Researcher: The target is a probable glycine cleavage system H protein from an Altiarchaeota archaeon, with this sequence: MKMELPKNLRYNEYVWVKVEGKKATLGMTDYGLQQIKEIVFIELPKVGQSVRKGEEFTVLESVKWSGRISSPISGKVIEVHEELFDDPSTINRDPYGEGWICRIELSDSNELKELMDYGKATKWVEENL

The starting design is an 85-residue minibinder: SVDEELAIAAAAKNETLDYFRRNNPGDRKVRKIRANLIRFYRHIVESYRTGEKTPAQVRRLIRLFVGLLRRTKRKNPGLRLVYLQ

Where does it sit?

Modeller: Its second and third helices cover target strands carrying Val40, Phe41 and Glu61, and a neighbouring patch with Phe85, Asp86 and Asp87. The site mixes hydrophobic and acidic side chains. All structures and binding changes here are computational predictions, not observations. Each design is compared with the parent sequence, meaning the best one so far.

Researcher: What does glutamine in place of Thr72, on the binder's third helix, do?

Modeller: Predicted affinity is higher, and this becomes the parent sequence. Both residues hydrogen-bond to the target's Asp86, but the longer glutamine may let the helix settle differently. Binder Arg71 gains a salt bridge to Asp86, while Asn76 loses its hydrogen bond there and Leu68 leaves the target's Phe85.

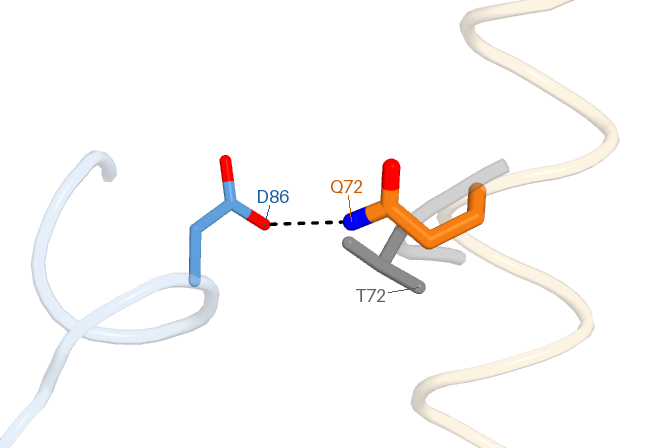
Glutamine in place of Thr72 beside Asp86, with the old side chain gray, the new one orange and the target's residues blue. Here and below, any dashes link polar atoms that lie close in one sampled model; the text goes by what most predictions agree on, which may be fewer bonds.

Researcher: And tyrosine in place of His43, on the second helix, with arginine in place of Lys75, on the third?

Modeller: The pair underperforms in silico. Tyrosine keeps histidine's contacts with the target's Val63 and Ser62 backbone but loses those with Glu61, and binder Lys53 loses its salt bridge to that glutamate. Arginine pairs with target Asp86 just as lysine does. That points toward position 43, though the replacements are not separated.

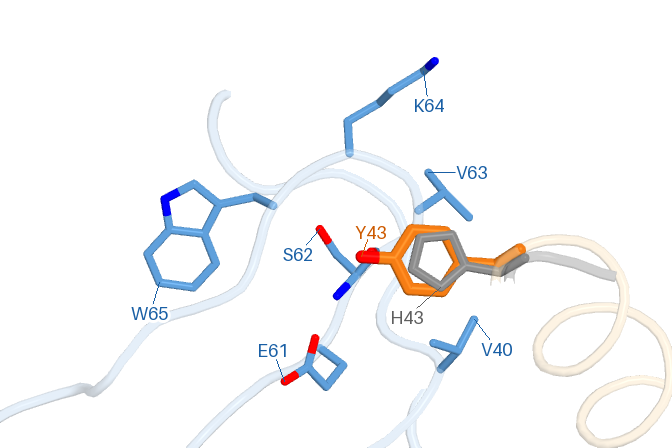
Tyrosine in place of His43, with target Glu61, Ser62 and Val63.

Researcher: What about arginine in place of Lys53, in the loop between those helices?

Modeller: Predicted affinity is much lower. Lysine makes a salt bridge with the target's Glu61 and a hydrogen bond with Ser66. With arginine, the complex cannot be placed reliably, so there are no new contacts to interpret. Keeping the positive charge is apparently not enough.

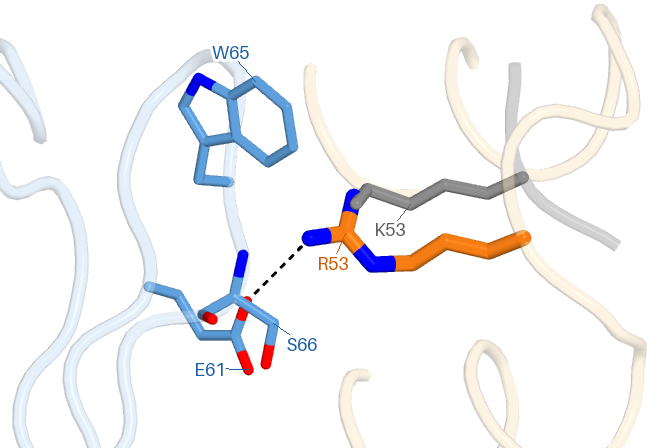
Arginine in place of Lys53, with target Glu61, Trp65 and Ser66.

Researcher: How does threonine in place of Phe40, on the second helix, fare?

Modeller: It underperforms badly in silico. The phenylalanine ring lies against the target's Val40 and Phe41, whereas threonine reaches only Phe41. Binder Asn36 also loses its hydrogen bond to the Val40 backbone. Binder Ile44 and Leu61 pick up contact with Phe41, but seemingly cannot substitute for a large ring covering this hydrophobic patch.

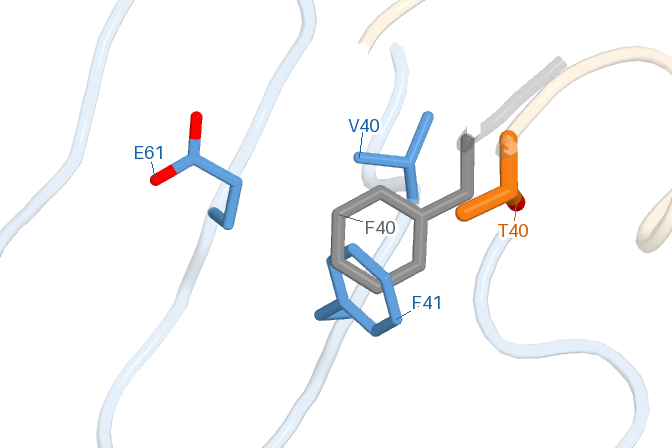
Threonine in place of Phe40, with target Val40, Phe41 and Glu61.

Researcher: Suppose the third helix has methionine in place of Arg71.

Modeller: Then predicted affinity is lower. Arginine rests on the target's Phe85, hydrogen-bonds to the Glu82 backbone and forms a salt bridge with Asp86. Methionine preserves only the Phe85 contact, suggesting that arginine's charged tip matters as well as its nonpolar stem.

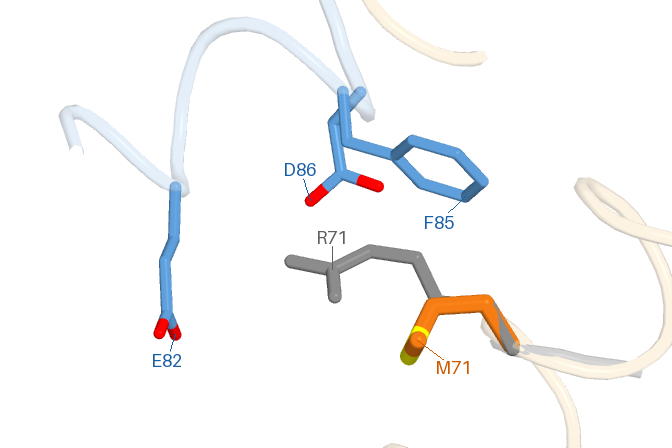
Methionine in place of Arg71, with target Glu82, Phe85 and Asp86.

Researcher: What happens with asparagine in place of Ile33, on the second helix, and histidine in place of Leu61, on the third?

Modeller: Together they give much lower predicted affinity. Asparagine still touches the target's Asp86, as isoleucine does. Histidine trades leucine's packing against target Glu61 for a hydrogen bond, while binder His43 loses its hydrogen bond to that glutamate and Lys53 its salt bridge. The newcomer may displace better partners, although the loss of isoleucine could contribute too.

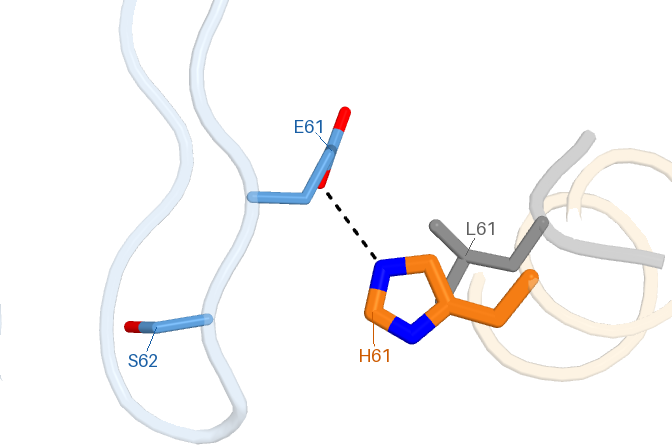
Histidine in place of Leu61, with target Glu61 and Ser62.

Researcher: And phenylalanine in place of Leu61, by itself?

Modeller: That design underperforms in silico. The ring leans on the target's Glu61 as leucine does, and binder Arg60 even gains a salt bridge with target Glu43. The contacts do not explain the decline; a rigid, bulkier side chain may simply fit less well.

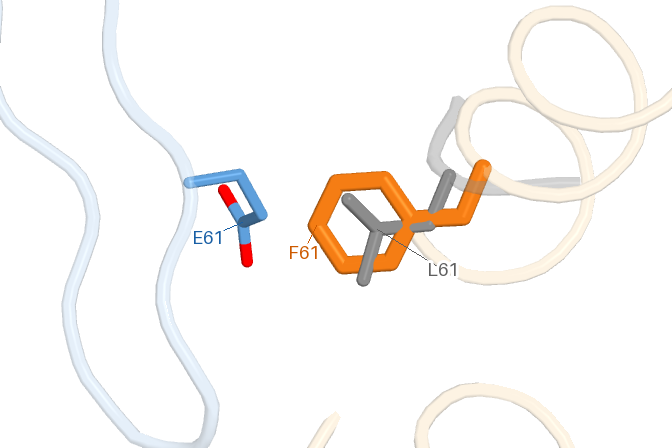
Phenylalanine in place of Leu61, beside target Glu61.

Researcher: What comes of arginine in place of Lys32, on the second helix?

Modeller: It outperforms the parent sequence in silico and takes over that role. Lysine lies against the target's Asp87, close to the like-charged Arg93. Arginine keeps the Asp87 contact and also packs against Arg93. Flat guanidinium groups can stack despite their shared charge, which may account for the gain.

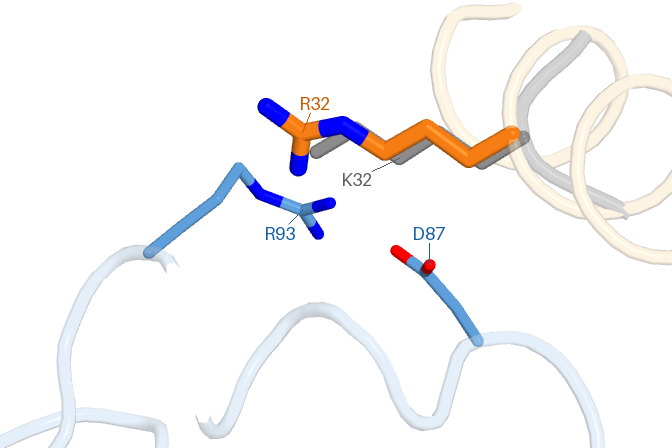
Arginine in place of Lys32, with target Asp87 and Arg93.

Researcher: How about threonine in place of His43 together with tyrosine in place of Leu61?

Modeller: Predicted affinity is lower for this combination. Threonine touches the target's Val63 but lacks histidine's hydrogen bonds to Glu61 and the Ser62 backbone. Tyrosine adds a hydrogen bond to its packing on Glu61, and binder Arg60 gains salt bridges to target Glu43 and Glu61, but Lys53 loses its own. The original arrangement around Glu61 seems preferable, though neither replacement can be blamed alone.

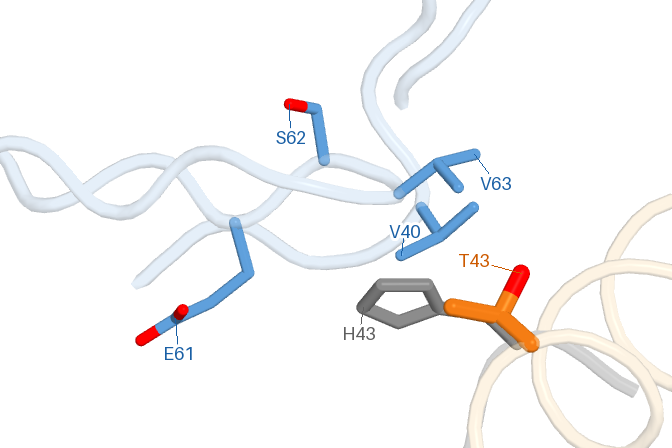
Threonine in place of His43, with target Glu61, Ser62 and Val63.

Researcher: What of alanine in place of Leu68, on the third helix, with phenylalanine in place of Tyr83, in the binder's tail?

Modeller: Predicted affinity is essentially unchanged, and the parent sequence stays. Leu68 at this stage touches the target's Phe41, a contact alanine gives up. Neither ring at position 83 engages the target consistently. Leucine's contact therefore seems to contribute little, unless the replacements offset each other.

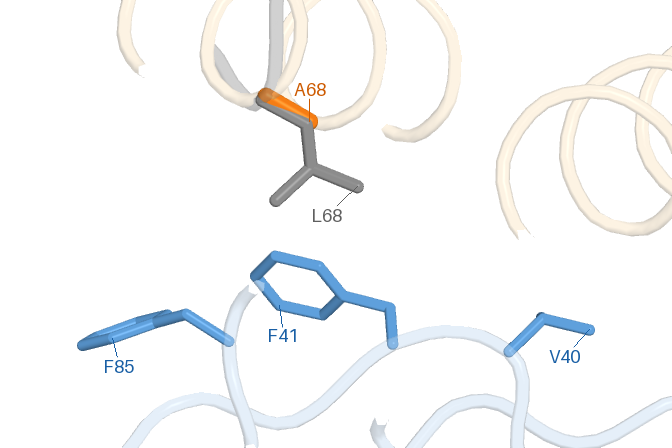
Alanine in place of Leu68, with target Val40, Phe41 and Phe85.

Researcher: And alanine in place of Leu61?

Modeller: In silico, it underperforms by a wide margin. Alanine makes no lasting contact with the target, and binder Phe40 now touches the target's Glu61 instead. Since phenylalanine also falls short, leucine seems about the size needed to cover the glutamate's nonpolar stem.

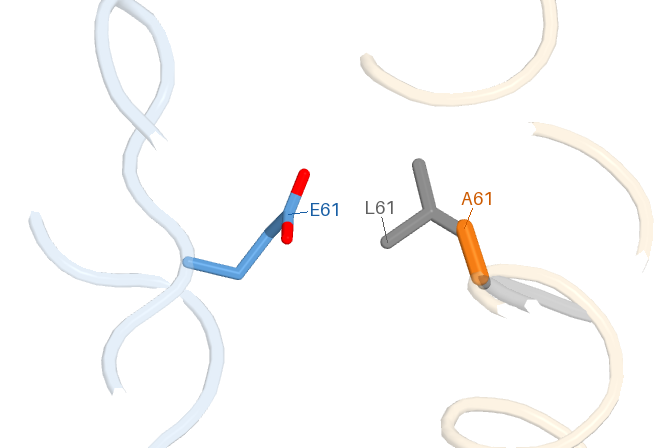
Alanine in place of Leu61, beside target Glu61.

Researcher: What does lysine in place of Arg71 do?

Modeller: Predicted affinity is far lower. No dependable bound arrangement emerges, so lysine's contacts are unknown. Arginine's broad tip engages the target's Asp86 and Glu82 backbone together, beside Phe85. Lysine's compact amine may be unable to do that, though this does not explain why it fares worse than methionine.

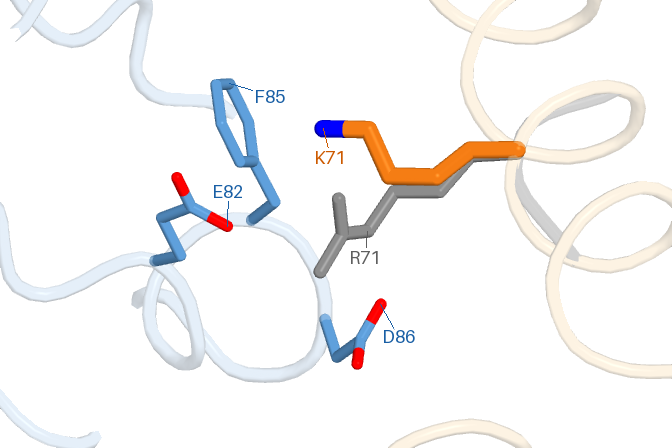
Lysine in place of Arg71, laid onto the earlier design's pose, with target Glu82, Phe85 and Asp86.

Researcher: What about arginine in place of Leu64 and methionine in place of Leu68, both on the third helix?

Modeller: Predicted affinity is higher, and both replacements enter the parent sequence. Each leucine touches the target's Phe41. Arginine maintains that contact, while methionine spans Phe41 and Phe85, and binder Arg71 gains packing against target Asp86. Flexible methionine plausibly suits the space between the rings, and arginine suits the acidic surroundings, but the credit belongs to the pair.

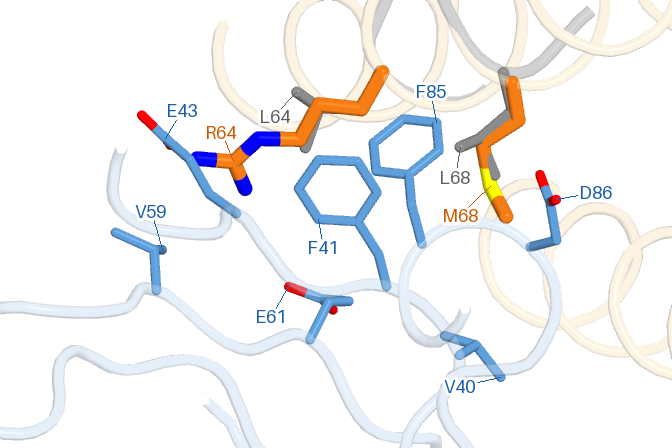
Arginine in place of Leu64 and methionine in place of Leu68, with target Phe41, Glu43, Phe85 and Asp86.

Researcher: And arginine in place of Lys53, this time with phenylalanine in place of Arg64?

Modeller: This design heavily underperforms in silico. Arg53 keeps the salt bridge to the target's Glu61 but lacks lysine's hydrogen bond to Ser66. Phenylalanine meets target Phe41 as arginine does, and binder Arg60 comes near the like-charged target Arg68. Given its earlier result alone, Arg53 could explain the drop, leaving the effect of Phe64 uncertain.

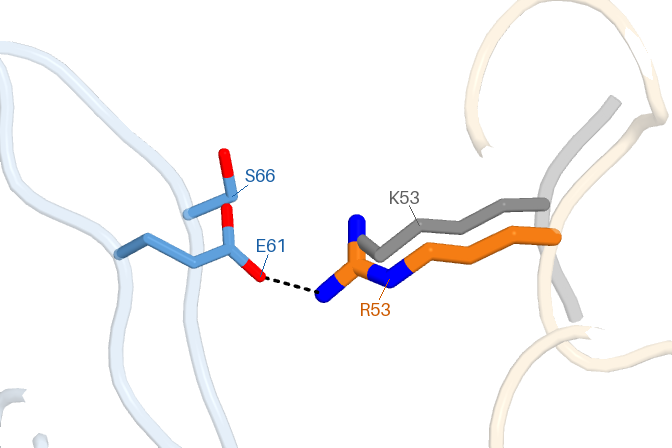
Arginine in place of Lys53, with target Glu61 and Ser66.

Researcher: How does valine in place of Phe40 compare?

Modeller: Its predicted affinity is much lower. Valine touches the target's Val40 but misses Phe41, and binder His43 loses its hydrogen bond to the target's Ser62 backbone. Binder Arg64 gains a salt bridge to target Glu43, without rescuing the design. Like threonine, valine appears too small to span the patch, even though it is hydrophobic.

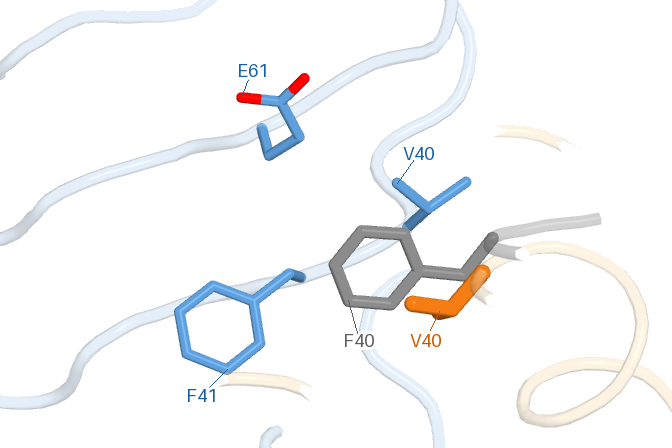
Valine in place of Phe40, with target Val40, Phe41 and Glu61.

Researcher: What happens with tryptophan in place of Asn36, on the second helix?

Modeller: The design underperforms sharply in silico. Tryptophan retains asparagine's hydrogen bond to the target's Val40 backbone and its packing on Val40 and Pro88, and reaches Phe85 and Asp86 too. Binder Ile33, however, loses touch with Asp86. The contacts alone hardly explain so large a drop; the bulky ring may crowd the interface.

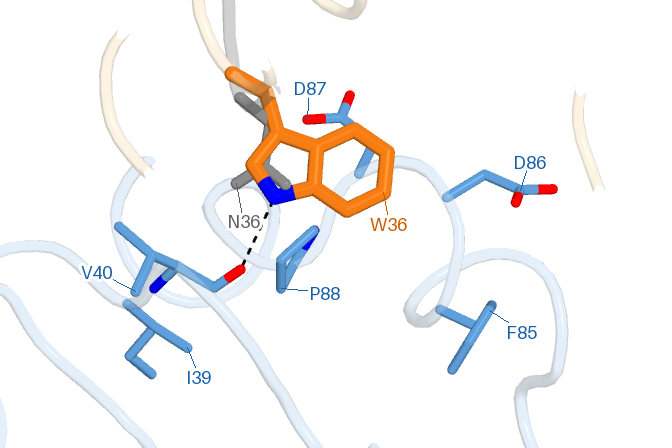
Tryptophan in place of Asn36, with target Val40, Phe85, Asp86 and Pro88.

Researcher: And asparagine in place of His43?

Modeller: Here predicted affinity is lower. Asparagine keeps contact with the target's Val63 but loses the hydrogen bonds to Glu61 and the Ser62 backbone. Binder Lys53 loses its salt bridge to Glu61, as in the designs with tyrosine or threonine here. Histidine may hold that glutamate where lysine can reach it.

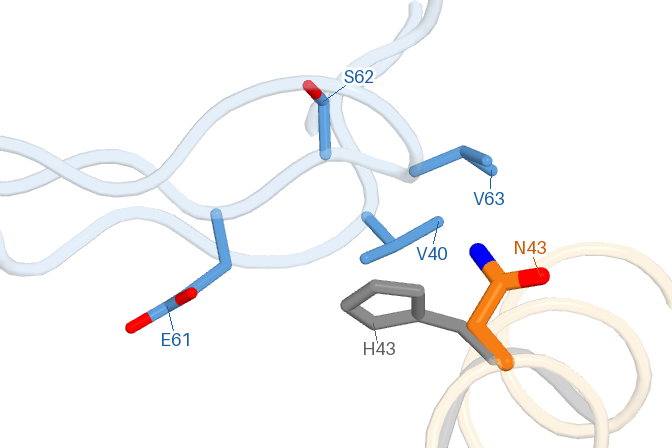
Asparagine in place of His43, with target Glu61, Ser62 and Val63.

Researcher: Which design is best overall?

Modeller: The one with arginine in place of Lys32, arginine in place of Leu64, methionine in place of Leu68 and glutamine in place of Thr72. Its predicted affinity is far higher than the starting design's, and its interface is modelled with confidence.

Its sequence is: SVDEELAIAAAAKNETLDYFRRNNPGDRKVRRIRANLIRFYRHIVESYRTGEKTPAQVRRLIRRFVGMLRRQKRKNPGLRLVYLQ

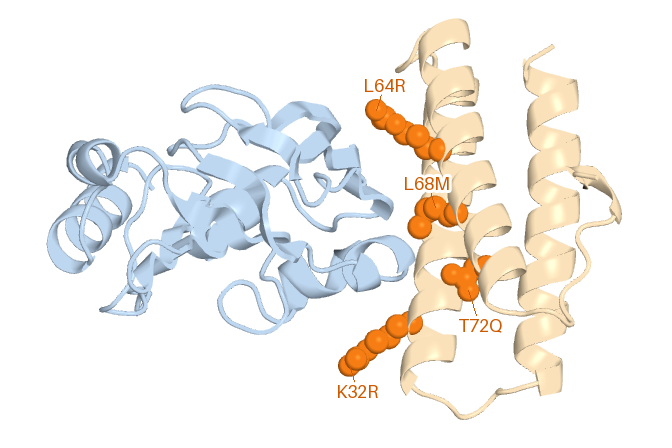
The whole final complex, with the target pale blue, the binder pale orange and the side chains that differ from the start as orange spheres.

Researcher: So what does this target want from a binder?

Modeller: The predictions favor a large ring, binder Phe40, over the target's Val40 and Phe41, with compact Asn36 bonding to the backbone nearby. Around target Glu61, they favor histidine at binder position 43, lysine at 53 and medium-sized, nonpolar leucine at 61. At target Phe85 and Asp86, they favor arginine at binder position 71 and glutamine's hydrogen bond from 72. Arg32 suits target Asp87 and Arg93, while Arg64 and Met68 are favored as a pair over Phe41.

They argue against shrinking the binder's Phe40, putting a bulky ring at 36, moving Leu61 to a much smaller or aromatic residue, or disturbing His43. Nor do they treat lysine and arginine as interchangeable: position 53 prefers lysine, while 32 and 71 prefer arginine.